# Side-chain changes in a nanobody directed at a Lachnospiraceae cation transporter

A helical phenylalanine is the lone aromatic residue in the site examined here, on a cation transporter from unclassified Lachnospiraceae. With the leucine beside it, it forms a hydrophobic patch among polar strand residues and acidic loops.

The target sequence, possibly a single domain of the protein, is: MKKTFILEDLDCAHCAQKIEDKVASFDGVSNCKVTFLTQKLVYDVEDDKDKEVEEKMRKFVKETEPDVTVKKA

The binder, a nanobody (VHH), starts as: QVQLVESGGGLVQPGRSLRLSCAASGYTVSEHNMAWYRQAPGKQRELVASIFRRGSTAYADSVKGRFTISRDNGKNTVYLQMNSLKPEDTAVYYCNVLHTSYWGQGTQVTVSS

Structure prediction before any mutation:
Amino acid sequence: MKKTFILEDLDCAHCAQKIEDKVASFDGVSNCKVTFLTQKLVYDVEDDKDKEVEEKMRKFVKETEPDVTVKKA
Amino acid sequence: QVQLVESGGGLVQPGRSLRLSCAASGYTVSEHNMAWYRQAPGKQRELVASIFRRGSTAYADSVKGRFTISRDNGKNTVYLQMNSLKPEDTAVYYCNVLHTSYWGQGTQVTVSS
């Protein structure tokens, strides 16, 4: 399934790349892209891993970019 | 009542410059992620430049190095400086809050020899 999130207050391109690389490494994730211009995170995830991946993604963003708020698009 | 009024468009020759203005009332531009979009005839509206709440900026690849988004918080206004204009930049330009669904009339930019 395709997932889209807004990374509100994401304010550097390097930070966008770090989040993209990390989420792309999660088991069951493909086609992961973080676009700095739109502040969007998009990925495809296996249906049975959707919740687990979102929880890991939210945890990583909170730990590394505490000023960023993850919102559903 | 929130209003955004775009201005500064016109007909110019390739290689010239224009500065677009976006005057806001009803909210403070520095408290929002602001953006310029454009729509060419027969195409979907596309995001061109963003200025984020904390001051960083980002650009579409097609305009990077030629366009600069900025804001003047004292005038509650967002600008788009467009240099080295090309015929491909011909479009109606819109200013808005990033990811909104509300659109004004925009301002027409036509780049033609």
């Amino acid at each position: 399934m395709k997932k889209t999130f807004i990374l509100e207050d994401l304010d550097c391109a390097h930070c966008a790349q770090k989040i993209e690389d990390k989420v792309a490494s999660f088991d069951g994730v493909s086609n992961c892209k973080v676009t700095f211009l739109t502040q969007k995170l998009v990925y495809d995830v296996e249906d049975d891993k959707d919740k687990e991946v979102e929880e890991k993604m939210r945890k990583f963003v909170k730990e590394t970019e505490p000023d960023v708020t993850v919102k559903k698009a | 009542q929130v209003q955004l009024v775009e201005s500064g468009g016109g007909l110019v020759q390739p290689g010239r410059s224009l500065r677009l203005s976006c005057a806001a009332s009803g909210y403070t531009v520095s408290e929002h992620n602001m953006a310029w979009y454009r729509q060419a005839p027969g195409k979907q509206r596309e995001l061109v430049a963003s200025i984020f709440r904390r001051g960083s900026t980002a650009y579409a690849d097609s305009v990077k190095g030629r366009f600069t988004i900025s804001r003047d918080n004292g005038k509650n206004t967002v600008y788009l400086q467009m240099n080295s204009l090309k015929p491909e930049d011909t479009a109606v330009y819109y200013c808005n809050v990033l990811h909104t669904s509300y659109w004004g009339q925009g301002t027409q930019v036509t780049v033609s020899s």

All structures and binding outcomes are computed rather than measured. Numbering runs sequentially along each chain and follows no antibody scheme. Each mutant is made from, and compared with, the best design so far, called the baseline.

## F52Q and H99W

Once F52Q and H99W are introduced, binding is expected to decrease relative to the starting design. In that design, Phe52 of CDR2 rests against target Phe36 and Gln39, while His99 of CDR3 meets target Ile6, Thr38 and Lys40 and hydrogen-bonds to the Thr38 backbone. The mutant cannot be placed reliably on the target. Glutamine gives up an aromatic face and tryptophan adds bulk, and either could be responsible.

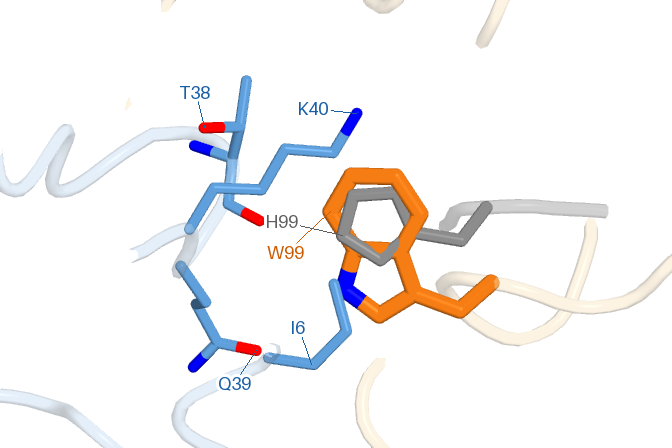
H99W is shown with the old side chain in gray, the new one in orange, and target Ile6, Thr38, Gln39 and Lys40 in blue. Here and below, any dashes link polar atoms that lie close in one sampled model; some don't hold up in repeat predictions, and the text doesn't count them.

## S50P

S50P likely disfavors complex formation. Ser50 in CDR2 hydrogen-bonds to the backbone of target Leu37, and with proline no dependable complex emerges. Proline lacks the hydroxyl and constrains the binder's own backbone, so it may both remove the bond and distort the base of the loop.

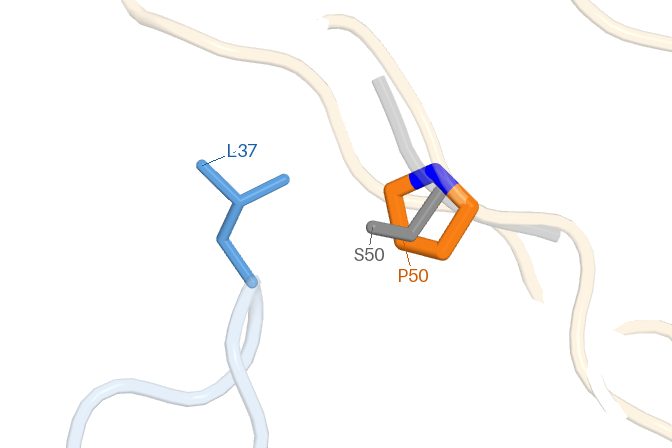
S50P is shown beside target Leu37.

## R54I and T57L

With R54I and T57L, the binder is predicted to grip the target worse. Arg54 in CDR2 forms salt bridges with target Asp11 and Asp67, whereas binder Thr57 only grazes target Phe36. The mutant's placement is uncertain. Losing a positive charge between acidic loops is the more obvious explanation, although the leucine may contribute.

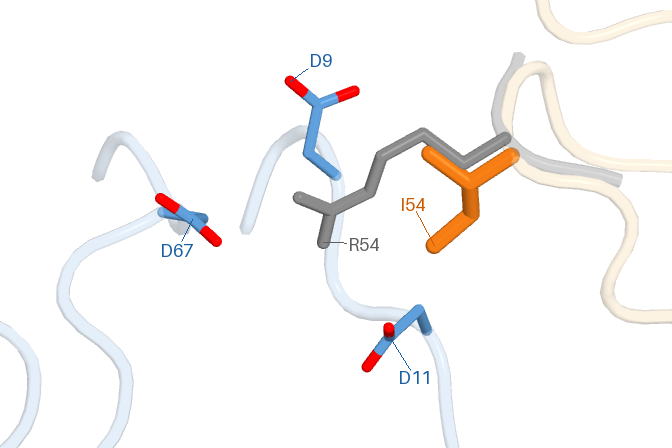
R54I is shown with target Asp9, Asp11 and Asp67.

## R53N

Binding is expected to fall below the baseline once R53N is made. Arg53 in CDR2 pairs with target Asp9 through a salt bridge, and the mutant finds no convincing bound arrangement. Asparagine is shorter and neutral, which suggests that this position needs reach, charge or both.

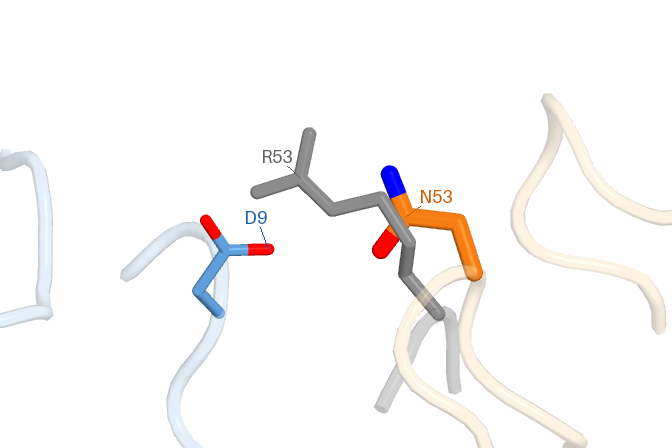
R53N is shown beside target Asp9.

## F52Y and S56E

Together, F52Y and S56E likely disfavor the complex. Ser56 in CDR2 lies against target Asp11 and hydrogen-bonds to its backbone, so glutamate would bring like charges together. Tyrosine adds a hydroxyl to the ring that meets target Phe36 and Gln39. Without a trustworthy model of the mutant complex, both repulsion and crowding remain conjecture.

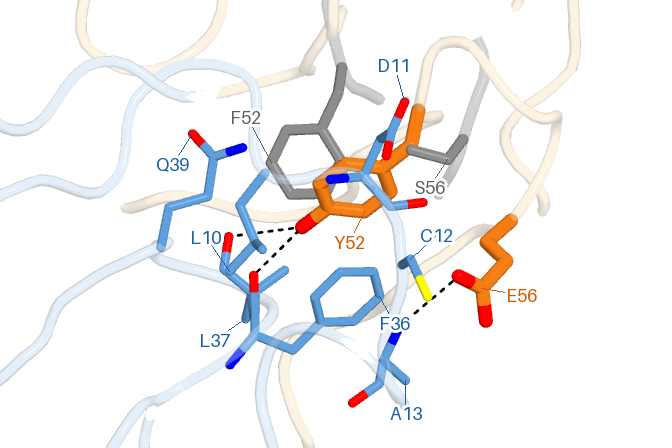
F52Y and S56E are shown with target residues including Asp11, Phe36 and Gln39.

## F52T and R53H

With F52T and R53H, the binder's predicted grip weakens, and its position on the target is unresolved. Threonine offers less surface than binder Phe52 presents to target Phe36 and Gln39. Histidine, mostly uncharged at neutral pH, is probably a poor substitute for arginine opposite target Asp9. The two effects cannot be separated.

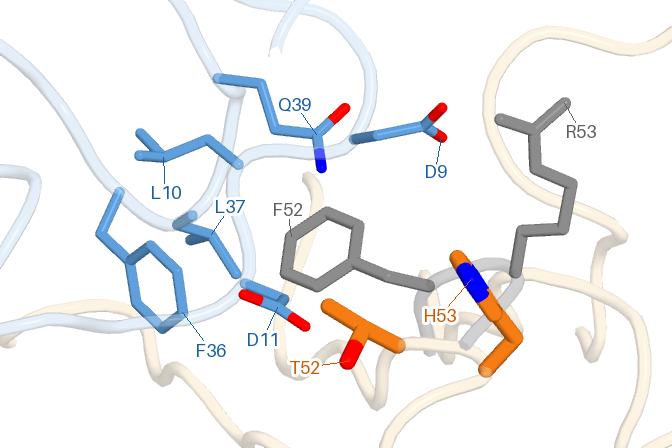
F52T and R53H are shown with target residues including Asp9, Phe36 and Gln39.

## N33V and R54L

Once N33V and R54L are combined, binding is expected to decrease, leaving the starting design as the baseline. Asn33 in CDR1 hydrogen-bonds to target Gln39, and binder Arg54 bridges target Asp11 and Asp67. Neither hydrocarbon replacement can make such interactions, and no reliable complex is obtained. As with R54I, the lost charge is a plausible cause but is not tested alone.

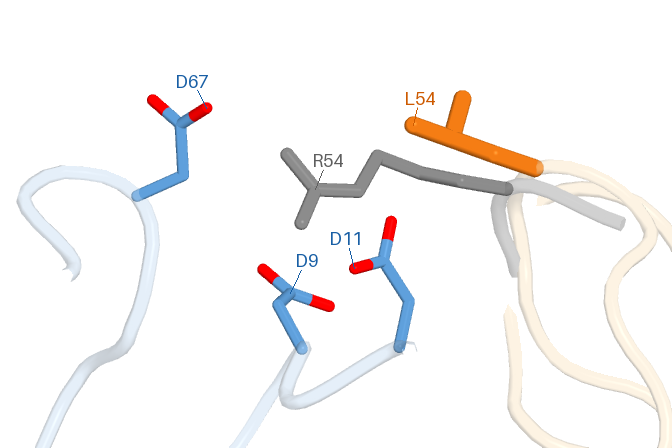
R54L is shown near target Asp9, Asp11 and Asp67, with the mutant superimposed on the earlier design's pose.

## Y59V

Y59V likely favors complex formation, and it enters the baseline. Tyrosine and valine alike only brush target Leu37 from this CDR2 position, so direct contact does not explain the gain. Elsewhere, binder Arg54 shifts its packing from target Asp67 to Asp9, binder Leu98 meets target Thr38, and binder Ser56 loses its hydrogen bond to the target's Asp11 backbone. The smaller side chain may let the nanobody settle differently.

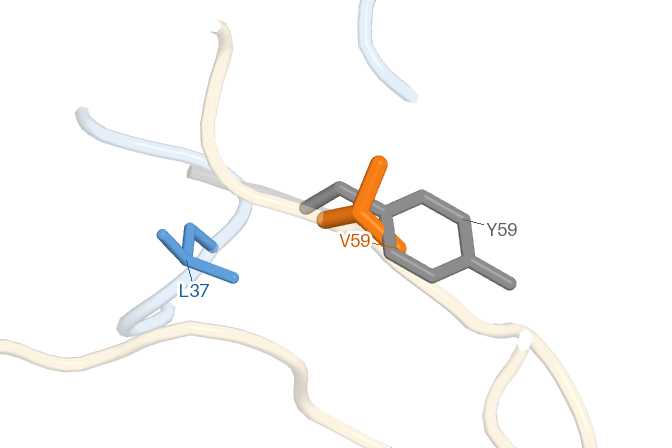
Y59V is shown beside target Leu37.

## S50A and S56T

With S50A and S56T, the binder is modelled to hold the target less well than the new baseline does. Binder Ala50 gives up the hydrogen bond to target Leu37 and keeps only a glancing contact, while binder Thr56 reaches target Phe36 as well as Asp11. Binder Arg54 moves its packing back from target Asp9 to Asp67, and binder Leu98 leaves target Thr38. The losses may outweigh the added packing in this background, but neither change is isolated.

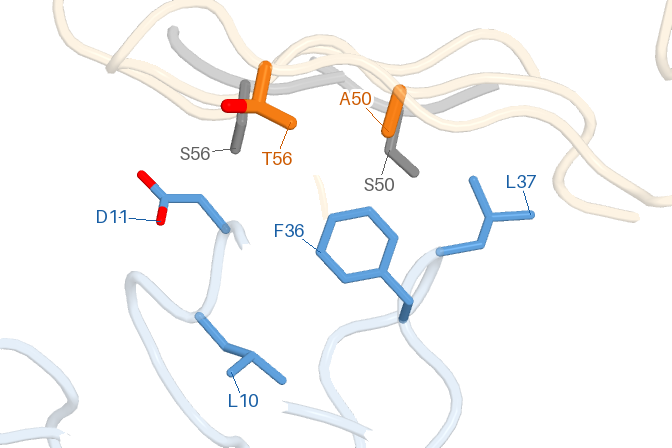
S50A and S56T are shown with target Leu10, Asp11, Phe36 and Leu37.

## S50D and V59L

Binding is expected to decline once S50D and V59L are introduced, and the mutant has no well-defined binding mode. Binder Ser50 can donate a hydrogen bond to the backbone of target Leu37, whereas aspartate cannot, and its charge may be costly to bury beside a leucine. Binder Val59 scarcely reaches the same target residue, so the effect of enlarging it is unclear.

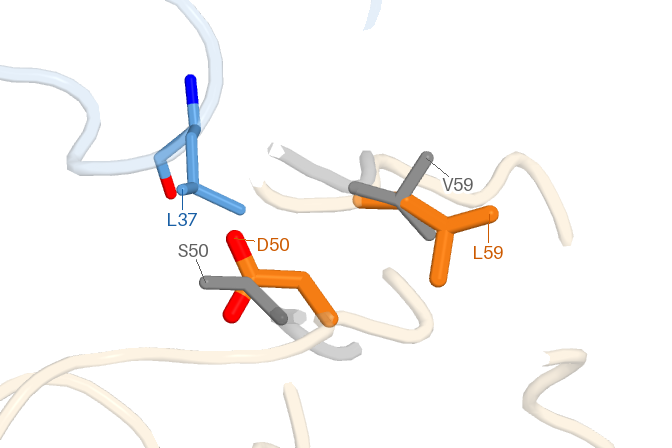
S50D and V59L are shown beside target Leu37.

## N33G and S50A

N33G with S50A likely favors the complex, and both changes are carried forward. Binder Gly33 loses the hydrogen bond to target Gln39 and makes no persistent contact, while binder Ala50 again merely skims target Leu37. However, binder Arg54 gains a salt bridge with target Asp11 and packs against Asp67 instead of Asp9, and binder Ser56 recovers its bond to the target's Asp11 backbone. Binder Leu98 and His99 stop packing against target Thr38.

The smaller residues may allow CDR2 to sit better against the acidic loops. Since S50A also occurs in a less favorable mutant, the outcome appears to depend on the change that accompanies it.

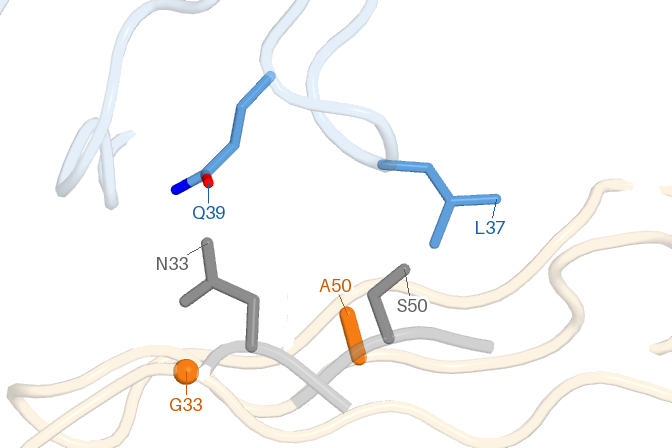
N33G and S50A are shown with target Leu37 and Gln39.

## F52Y and A58L

With F52Y and A58L, the predicted grip is far worse. In the baseline, binder Phe52 contacts target Asp11, Phe36 and Gln39, and Ala58 of CDR2 fits against target Phe36 and Leu37. No credible complex is found for the mutant. Both changes add volume around the hydrophobic patch, where there may be little room even for a nonpolar leucine.

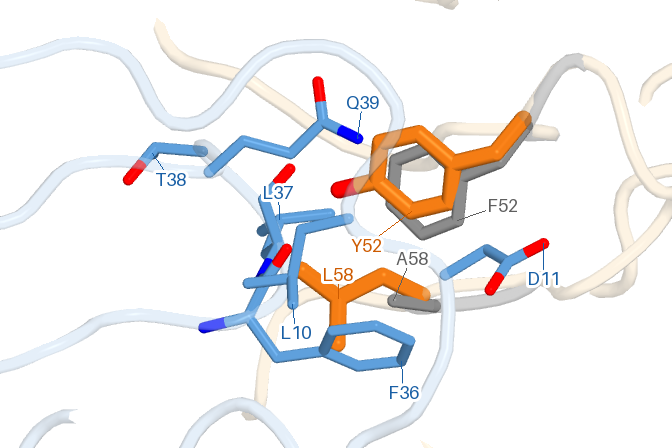
F52Y and A58L are overlaid on the earlier design's pose, with target residues including Asp11, Phe36, Leu37 and Gln39.

## L98E

Once L98E is made, binding is expected to drop sharply. Leu98 in CDR3 has only marginal contact with target Gln39, which does not account for so large a loss, and the mutant's bound geometry is uncertain. Glutamate may be repelled by the acidic site or may disturb the packing of CDR3 itself.

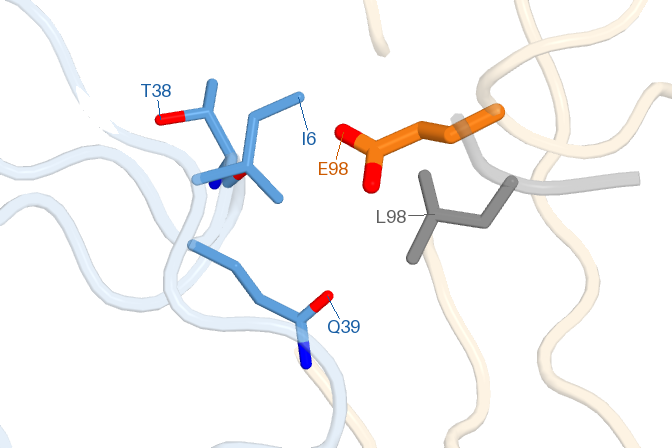
L98E is overlaid on the earlier design's pose, with target Ile6, Thr38 and Gln39.

## T28A and S56T

T28A and S56T together likely promote complex formation, and both join the baseline. Position 28 in CDR1 has no lasting target contact before or after. Binder Thr56 keeps the serine's packing and backbone hydrogen bond with target Asp11, so the contacts leave the gain unexplained. Its extra methyl group may steady the loop, although T28A could equally matter. S50A and S56T, unfavorable as a pair earlier, now coexist in a design that also carries Gly33 and Ala28.

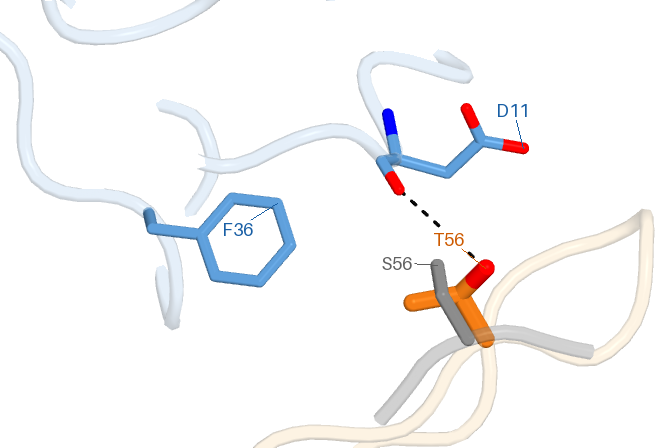
S56T is shown with target Asp11 and Phe36.

## H32T

With H32T, the binder is predicted to grip the target about the same, and the baseline keeps histidine. His32 in CDR1 lightly touches target Glu8, while threonine makes no consistent contact. That peripheral interaction seems to contribute little in this background.

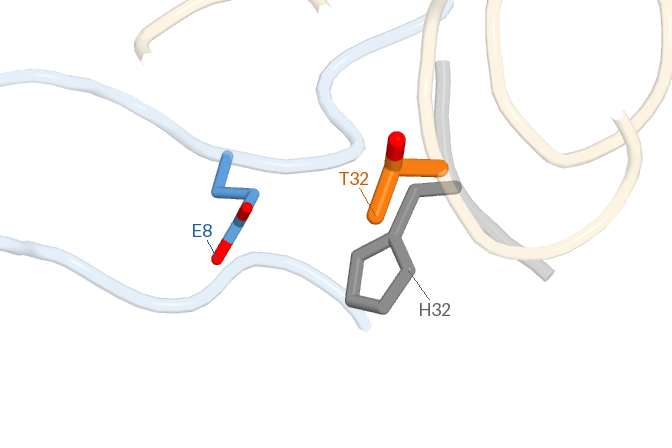
H32T is shown beside target Glu8.

## A50L and R54I

Binding is expected to decrease greatly once A50L and R54I are combined. Isoleucine cannot keep the salt bridges from binder Arg54 to target Asp11 and Asp67, and leucine enlarges the small binder residue next to target Leu37. The mutant lacks a reliable docking position, and lost charge, added bulk or both could be the cause.

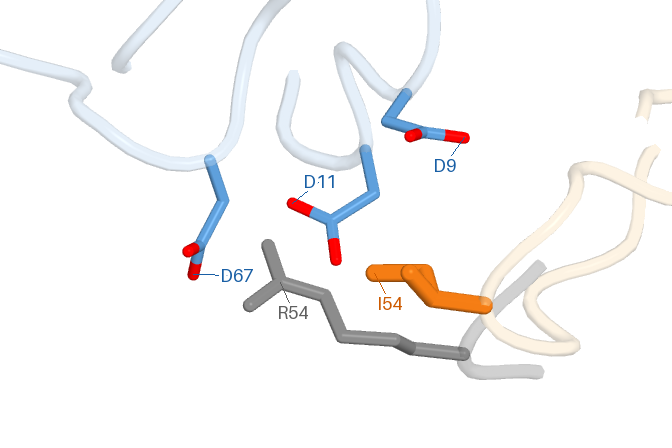
R54I is shown among target Asp9, Asp11 and Asp67.

## A50L

A50L alone likely disfavors complex formation strongly. The faint contact between binder Ala50 and target Leu37 might suggest a gap to fill, yet leucine yields no convincing complex even with binder Arg54 intact. The position probably has room only for a small side chain. This change is enough for a large loss, so the preceding mutant says little about R54I.

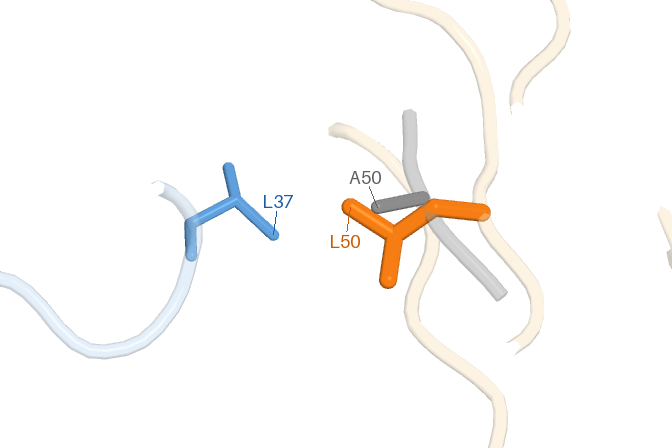
A50L is shown beside target Leu37.

## T56V

With T56V, the binder is predicted to grip the target better, and the change is kept. Binder Val56 still lies against target Asp11 but no longer hydrogen-bonds to its backbone. Valine preserves the branched shape of threonine with a methyl in place of the hydroxyl. The hydrogen bond may not have repaid the cost of removing water from that hydroxyl, though the contacts alone do not establish this.

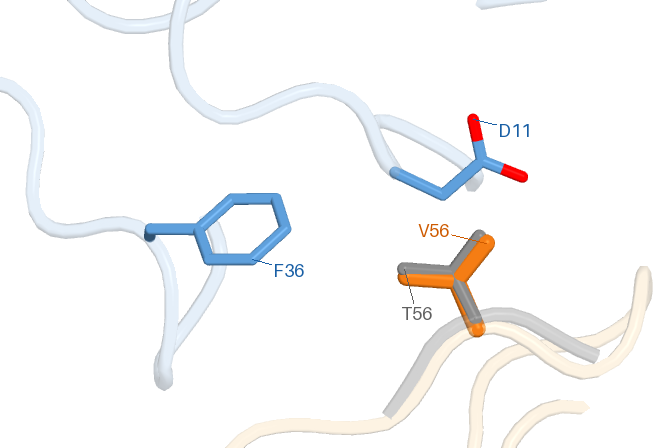
T56V is shown with target Asp11 and Phe36.

## T28A, N33G, S50A, S56V and Y59V combined

The best design overall carries these five changes from the start. Its predicted binding is far better than that of the starting nanobody, and its interface is modelled with confidence.

Its sequence is: QVQLVESGGGLVQPGRSLRLSCAASGYAVSEHGMAWYRQAPGKQRELVAAIFRRGVTAVADSVKGRFTISRDNGKNTVYLQMNSLKPEDTAVYYCNVLHTSYWGQGTQVTVSS

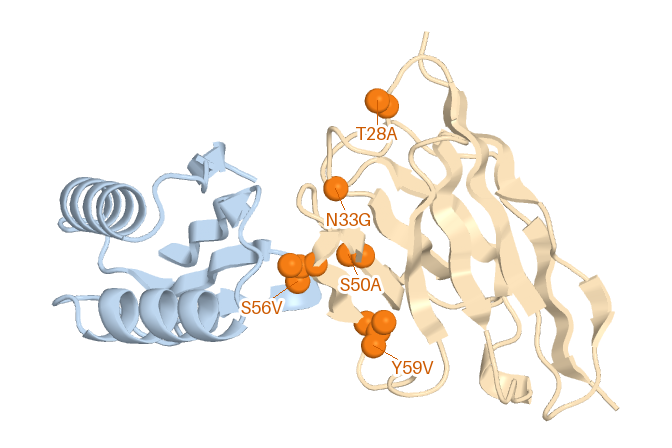
The final complex is shown with the target in pale blue, the binder in pale orange and the side chains that differ from the start as orange spheres.

The predictions favor an interface carried mainly by CDR2. Long, positive side chains suit binder positions 53 and 54, where Arg53 pairs with target Asp9 and Arg54 with target Asp11 and Asp67, although only Arg53 is tested alone. The target's helical patch takes nonpolar partners from the binder: Phe52 against Phe36, Ala58 against Phe36 and Leu37, and the untested framework Leu47 against Leu37 and Thr38. Along the strands, binder His32 hydrogen-bonds to target Glu8 in the final model, while binder His99 lies against target Ile6 and hydrogen-bonds to Gln39.

Around these contacts, the predictions favor compact binder residues, even at the expense of hydrogen bonds: glycine at 33 together with alanine at 50, and valine at 56 and 59. They disfavor proline or leucine at 50, asparagine at 53 and glutamate at 98. On the weaker evidence of paired changes, they also argue against replacing Phe52 or Arg54, enlarging Ala58 or His99, and presenting acidic side chains at 50 or 56 to this already acidic site.